Q: How can a binder cover a largely greasy patch while accommodating the charges and exposed backbone around it? That is the problem posed by this HTH marR-type domain-containing protein from Virgisporangium.

The target: MALVSDVHLARLLLRAIRAVQATYIDRLQQRGHPGVRTGHIPVFAGLDPGGTRITDLAARAGITRQMMGRLVRELVDLGYLSAESDPKDQRAVIVSMTDRGRAFGHEAGQIMGELEDEYGDLLEDPGLRTLKHGLATIIDRAAAPSAASPSA

The starting 72-residue minibinder: SDDAEELARRAREAEFRIFFLDLYIADVQEAYDDAPGDEPKAARLRRILANASPRENEASRTYEELIERLRR

Computed backbone of the complex, before any changes:
């Protein structure tokens, strides 16, 4: 415990989020989605609910349109995405989630729930609950509005 | 009710978007921290973060609004 108290909270949070996310990615790949690679994450992160142009996905990911086209084609071939030409602009390709893509997202949420259970066991009651409450309190304080707001 | 089921579906969709945005932001932040002295790479990673962070905030607000509506 003394060694942990020597590490600033912000450093612990950074290291913890990296560890949780690495564990999560390993499980996602092991659980029926081995064709989805870390290189595909920018594609899913860039999608809007109504669909997204490949040029916008490329800009959001910081890669060429040609490279994004390759990544999207891989995910289309795996059945997670669909890509269709915009009827108003033949050069524009709109990328959308398929039902399989949405099912993949649901499965991702299930893995996060399993990690919650494991962390609850690891930290023992009420360890995880106390940790989450403390984090939420810090987040809420940072988001608190100015006291200068006038009342009506 | 059918309205509550639709709100729940939209909330799960927002949560999925938040999850991938957070994963991506964390990966990009780690890569940025590991790229001292490689300015072309650092500039690209900064642009990615500048695009992703507002979208994560918007998705988080959408999720919170949908959850609040479900509780009422």
């Amino acid at each position: 415990m003394a060694l942990v108290s020597d590490v600033h909270l912000a450093r612990l949070l950074l290291r913890a989020i990296r560890a949780v996310q690495a564990t999560y990615i390993d499980r996602l790949q092991q659980r029926g989605h081995p064709g989805v690679r870390t290189g595909h994450i920018p594609v899913f992160a860039g999608l809007d609910p109504g669909g997204t142009r490949i040029t916008d996905l490329a800009a959001r990911a910081g890669i060429t349109r040609q490279m994004m086209g390759r990544l999207v084609r891989e995910l289309v071939d795996l059945g997670y995405l669909s890509a269709e030409s915009d009827p108003k602009d033949q050069r524009a390709v709109i990328v959308s989630m398929t039902d399989r893509g949405r099912a993949f997202g649901h499965e991702a949420g299930q893995i996060m729930g399993e990690l919650e259970d494991e962390y609850g066991d690891l930290l023992e009651d009420p360890g995880l609950r106390t940790l989450k409450h403390g984090l939420a309190t810090i987040i809420d304080r940072a988001a608190a509005p100015s006291a200068a707001s006038p009342s009506a | 009710s059918d309205d509550a089921e639709e709100l729940a579906r939209r909330a799960r969709e927002a949560e999925f978007r938040i999850f991938f945005l957070d994963l991506y932001i964390a990966d990009v932040q780690e890569a940025y921290d590991d790229a001292p002295g490689d300015e072309p790479k650092a500039a690209r990673l900064r642009r990615i973060l500048a695009n992703a962070s507002p979208r994560e905030n918007e998705a988080s607000r959408t999720y919170e609004e949908l959850i609040e509506r479900l509780r009422r």

A: It needs to bury nonpolar surface without stranding polar groups. Every structure and outcome here is a computed prediction, not a measurement.

Q: Each round mutates the baseline, the best binder so far. What do Arg12→Lys, Glu13→Asp and Tyr24→His do?

A: They score above the start and become the baseline. Binder His24 still rests on target Pro42 and Ala45, but gives up Ile41 and a hydrogen bond to Ala61's backbone. The other two hardly engage the target, so the contacts leave the gain unexplained.

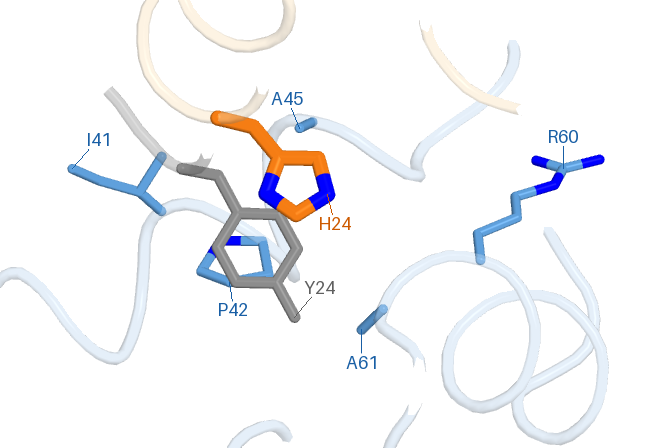
Tyr24→His near target Ile41, Pro42, Ala45 and Ala61, with the old side chain gray, the new orange and target residues blue. Dashes in these pictures mark polar contacts in a single prediction; a bond that most other predictions lack is treated as absent in the text.

Q: What about Phe19→Leu, Phe20→Leu and Glu30→Ile?

A: They underperform in silico. Position 19 trades target Ala108 for Met112, and position 20 loses target Phe104. Binder Ile30 adds nonpolar contacts but forfeits the salt bridge to target Arg18. Any of these could be responsible.

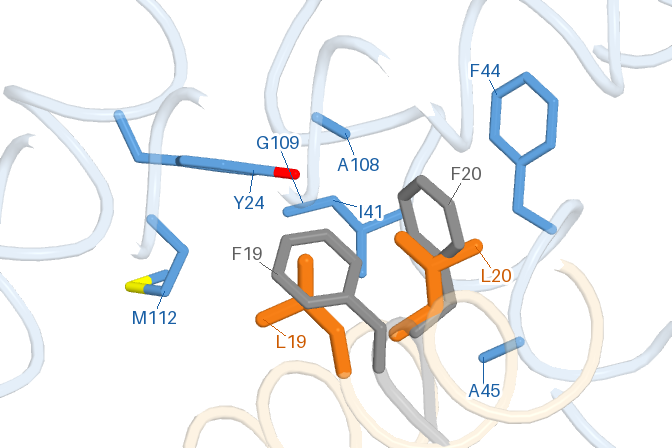
Phe19→Leu and Phe20→Leu near target Tyr24, Phe44, Ala45 and Met112.

Q: And the charge reversal Asp33→Arg?

A: It scores level with the baseline and is not kept. The side chain leaves target Leu14 and nears the like-charged Arg11, while binder Asp27 gains a possibly compensating salt bridge to target Arg18.

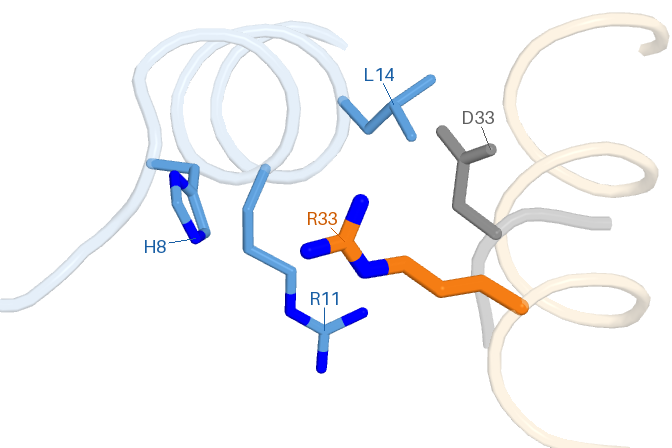
Asp33→Arg beside target His8, Arg11 and Leu14.

Q: How do Asp13→Glu, Leu23→Ala and Glu30→Ala fare?

A: Predicted binding is about the same, so the baseline stays. Binder Ala23 retains target Ile41 but loses Gln21 and Tyr24, and position 30 loses its salt bridge. The contacts don't explain this tolerance.

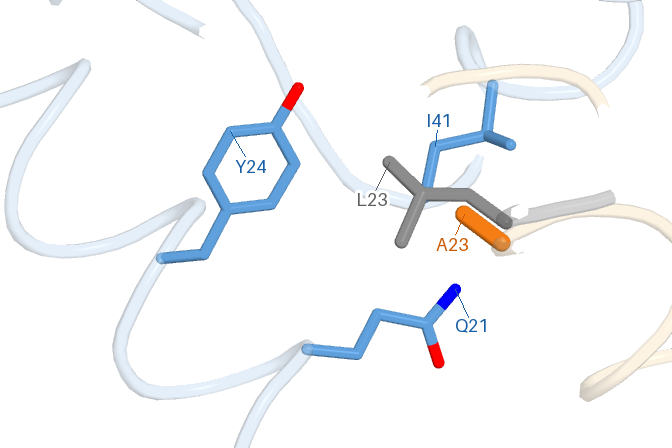
Leu23→Ala with target Gln21, Tyr24 and Ile41.

Q: What follows from Arg17→Gly and Ala26→Val?

A: The pair scores below the baseline, with no reliable placement on the target. Binder Arg17 had paired with target Asp48 and hydrogen-bonded to Leu47's backbone. Glycine has no side chain for either job, and both replacements may weaken the first helix.

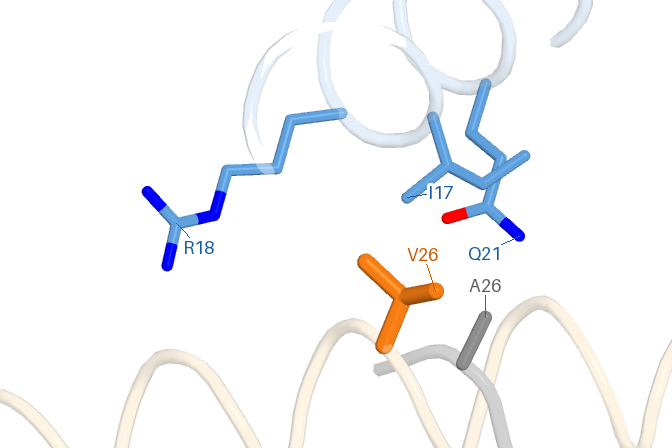
Ala26→Val near target Ile17, Arg18 and Gln21.

Q: And Leu23→Tyr with Arg55→Trp?

A: They are predicted to impair binding greatly, and the pose is uncertain. Arg55, on the binder's second helix, had formed a salt bridge with target Asp48 and hydrogen bonds to the Ala45 and Gly46 backbone. Tryptophan probably cannot replace that network, though the tyrosine may also contribute.

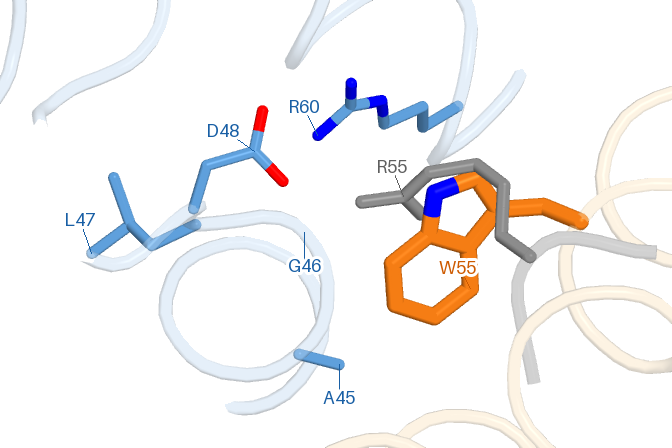
Arg55→Trp with target Ala45, Gly46, Asp48 and Arg60.

Q: What of Arg17→Asn, Asp34→Asn and Arg44→Glu?

A: This round scores below the baseline. The shorter, neutral Asn17 only grazes the target loop, losing the bonds to its Leu47 and Asp48. That seems the likeliest cause, since binder positions 34 and 44 have little contact before or after.

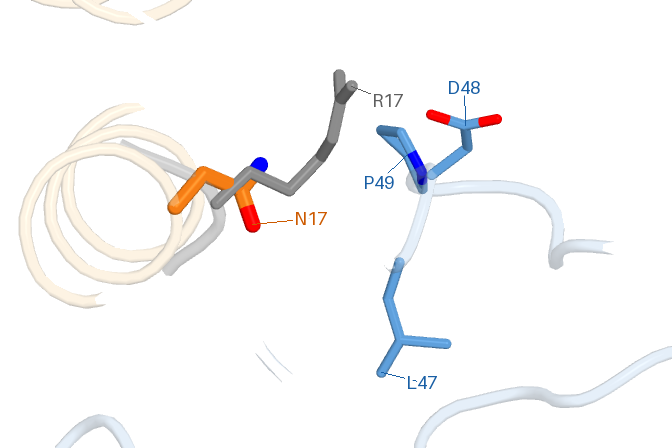
Arg17→Asn beside target Leu47, Asp48 and Pro49.

Q: How about Phe16→Met, Leu23→Ser and Arg55→Asn?

A: They underperform badly in silico, leaving no trustworthy pose. Binder Phe16 had nestled against target Phe44, Met97 and Gly105. Removing that ring, a nonpolar leucine and the arginine plausibly weakens several anchors at once.

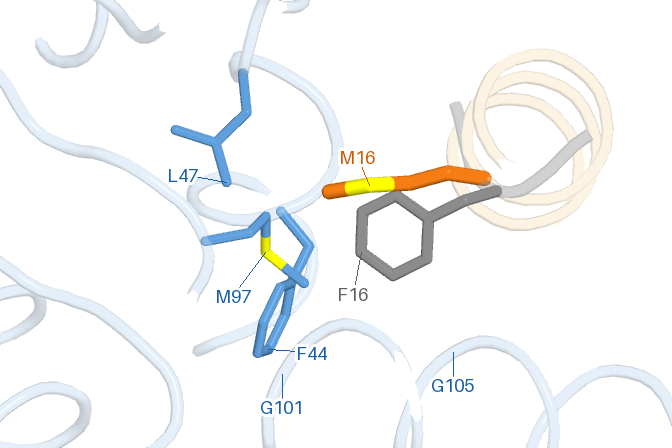
Phe16→Met, overlaid on the earlier design's pose, near target Phe44, Met97 and Gly105.

Q: What does Leu21→Arg do alone?

A: The variant is predicted to bind far worse and cannot be placed with confidence. Binder Leu21 had covered target Ala45, a small nonpolar spot that probably suits a long, charged side chain poorly.

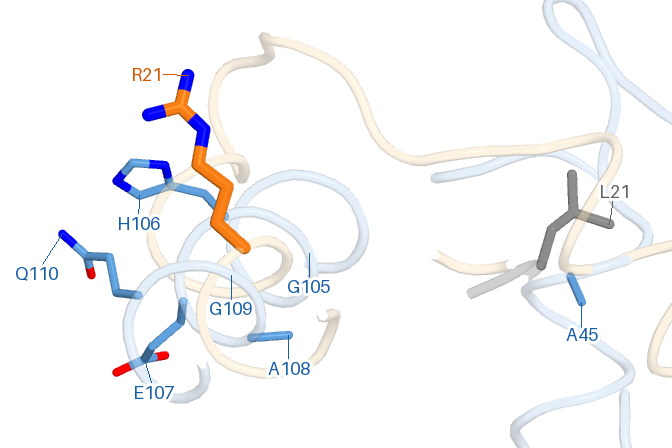
Leu21→Arg, overlaid on the earlier design's pose, with target Ala45, Gly105 and Ala108.

Q: And Arg17→Phe, Glu30→Arg and Ile48→Asp?

A: They score far below the baseline, without a dependable pose. They remove the salt-bridge partners of target Asp48 and Arg18, and put a charge where binder Ile48 had lain against target Ala61 and Gly62. The separate costs are unknown.

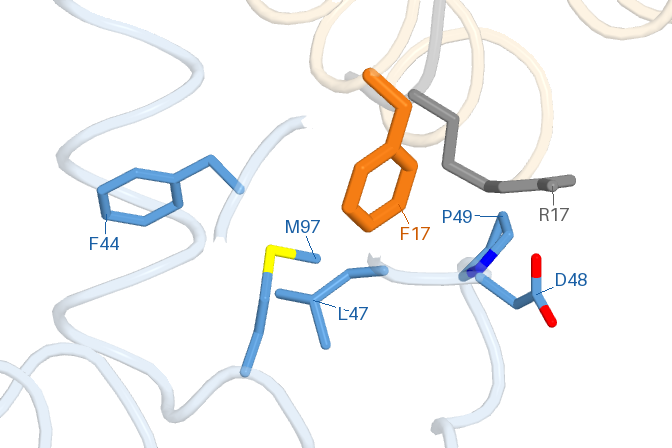
Arg17→Phe near target Leu47, Asp48 and Pro49.

Q: What happens with Leu21→Phe, Asp34→Glu and Arg55→Met?

A: Predicted binding is much worse, and the arrangement is unresolved. Methionine lacks arginine's charge and hydrogen-bond donors, while phenylalanine may crowd target Ala45. Binder position 34 had no lasting contact to lose.

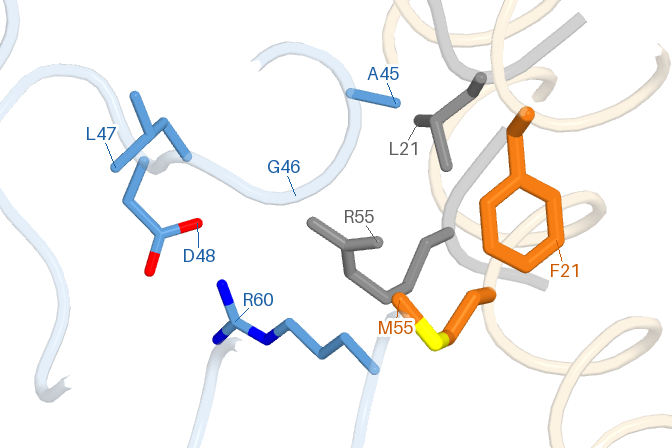
Arg55→Met and Leu21→Phe with target Ala45, Gly46, Asp48 and Arg60.

Q: And Phe19→Ile with Phe20→Met?

A: They outperform the baseline in silico and are carried forward. Binder Ile19 touches target Tyr24 and Met112. Binder Met20 keeps target Phe44 and Ala45, exchanging Phe104 for Tyr24 and Ile41. Flexible methionine may fit better than the earlier leucine, but neither mutation is isolated. Binder Asp13 also gains a hydrogen bond to target His106.

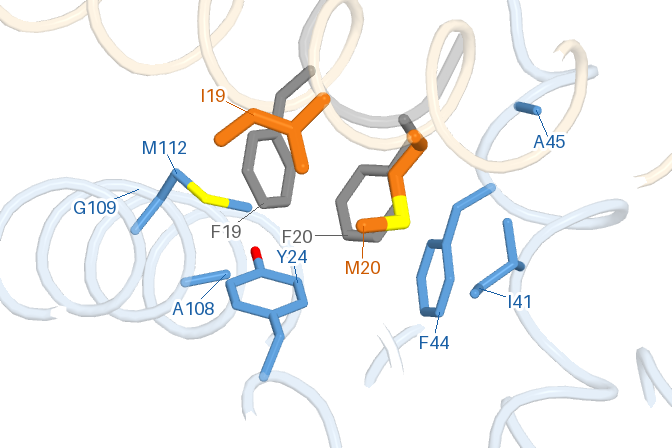
Phe19→Ile and Phe20→Met among target Tyr24, Ile41, Phe44 and Met112.

Q: What about Glu15→Asp, Leu23→Met and Glu30→Arg?

A: They roughly tie with the baseline, which stands. Binder Met23 adds target Ile25, while binder Arg30 puts a like charge beside target Arg18 in place of a salt bridge. The effects may cancel, or both may be small.

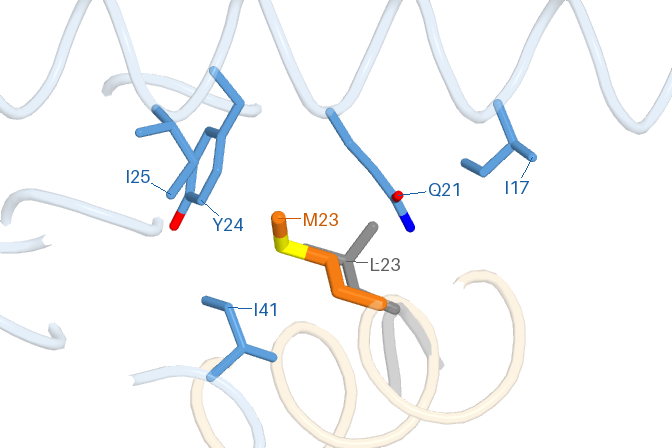
Leu23→Met near target Gln21, Tyr24, Ile25 and Ile41.

Q: How does Leu23→Phe fare by itself?

A: It is predicted to improve binding and joins the baseline. The ring keeps target Gln21, Tyr24 and Ile41 and also reaches Ile17 and Met112. It apparently fills nonpolar space that alanine, leucine and methionine leave open. The earlier tyrosine adds a hydroxyl and came with the loss of binder Arg55, so it is no clean comparison.

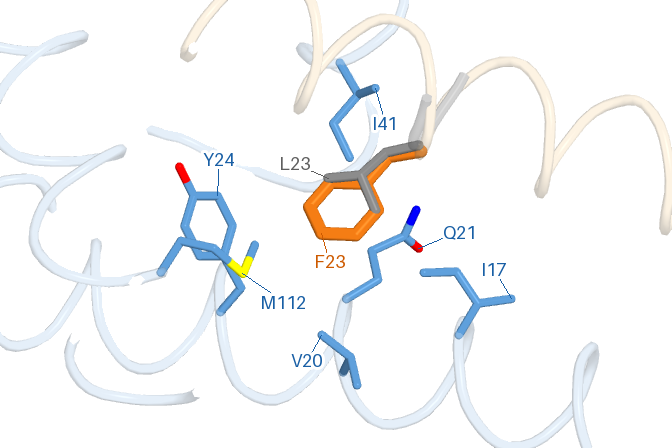
Leu23→Phe among target Ile17, Gln21, Tyr24, Ile41 and Met112.

Q: And Arg9→Lys, Glu15→Asp and Phe23→Leu?

A: Together they score below the baseline. Binder Leu23 loses target Met112, consistent with the ring's value, although binder Lys9 also has less contact with target His106 than arginine did.

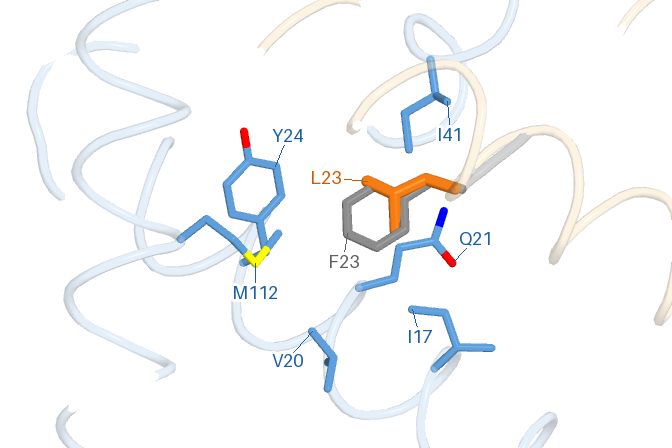
Phe23→Leu with target Ile17, Tyr24, Ile41 and Met112.

Q: What do Arg9→Asp, Glu15→Lys and Asp27→Asn bring?

A: The design is predicted to bind better, and all three are kept. Binder Asp9 adds a backbone hydrogen bond with target His106, and binder Lys15 donates one to target Gly109's backbone. Position 27 retains its bond to target Gln21. The new polar links may account for the gain.

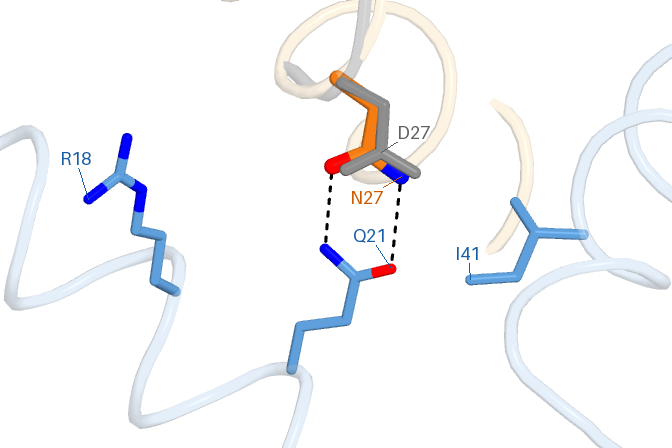
Asp27→Asn beside target Arg18, Gln21 and Ile41.

Q: How about His24→Asn, Arg44→Gln and Arg55→His?

A: They score far below the baseline. Binder His55 touches only target Arg60, losing the backbone hydrogen bonds and the salt bridge to target Asp48. Position 24 keeps its contacts and position 44 gains a hydrogen bond to target Gly62, so losing Arg55 is the likeliest cause.

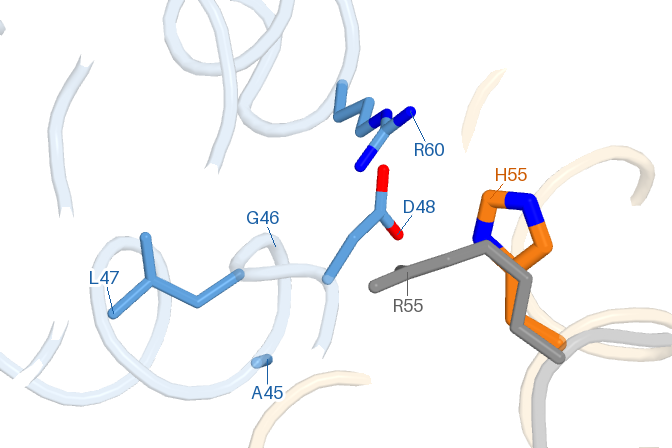
Arg55→His near target Ala45, Gly46, Leu47, Asp48 and Arg60.

Q: And Asp3→Glu, Glu39→Ser and Ile48→Val?

A: They score above the baseline and are adopted. The binder's smaller Val48 keeps target Ala61 and shifts from Gly62 to Arg60. The other two make no persistent contact, and this modest shift doesn't clearly explain the gain.

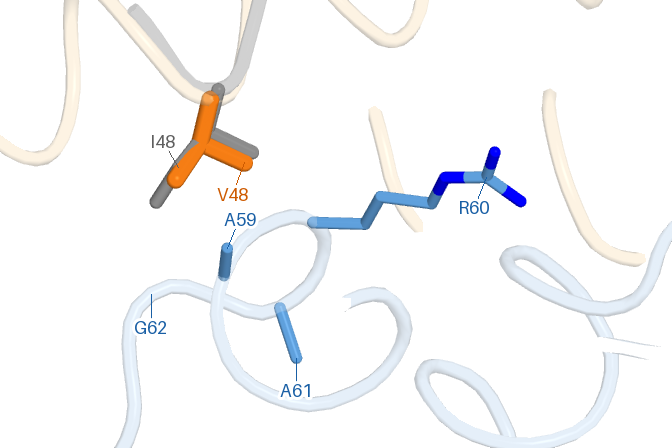
Ile48→Val with target Ala59, Arg60, Ala61 and Gly62.

Q: Which design comes out best overall?

A: That last one, which scores far above the start and has a confidently predicted interface.

Its sequence: SDEAEELADRAKDAKFRIIMLDFHIANVQEAYDDAPGDSPKAARLRRVLANASPRENEASRTYEELIERLRR

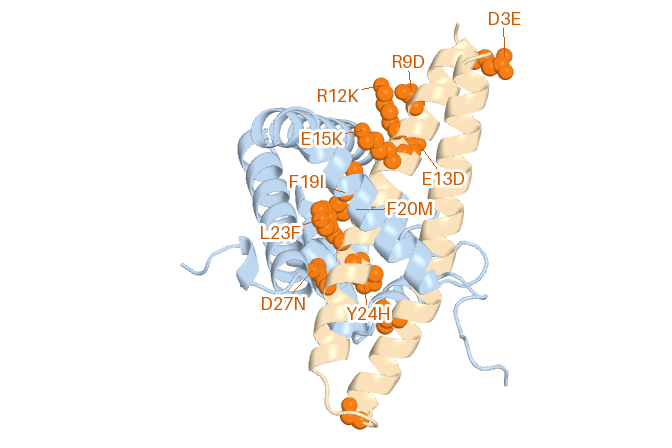
The final complex, with the target pale blue, the binder pale orange and side chains that differ from the start as orange spheres.

Q: So what does this target want from a binder?

A: The predictions favor a nonpolar face on the binder's first helix: Phe16 against target Phe44, Met97 and Phe104; Ile19 and Phe23 against target Tyr24 and Met112; and Met20 and Leu21 over target Ala45. Phe23 and Leu21 have the clearest support, from single mutations. On the second helix, a compact Val48 suits target Arg60 and Ala61.

Around that core, they favor hydrogen bonds to the target's backbone from binder Arg55, Arg17 and Lys15, and polar contacts with target His106. Both arginines keep backbone bonds in the final model without their salt bridges to target Asp48, and binder Glu30's salt bridge appears dispensable. The predictions argue against arginine at position 21 and, from combined mutations only, against replacing Arg17 or Arg55 or putting an acid at position 48.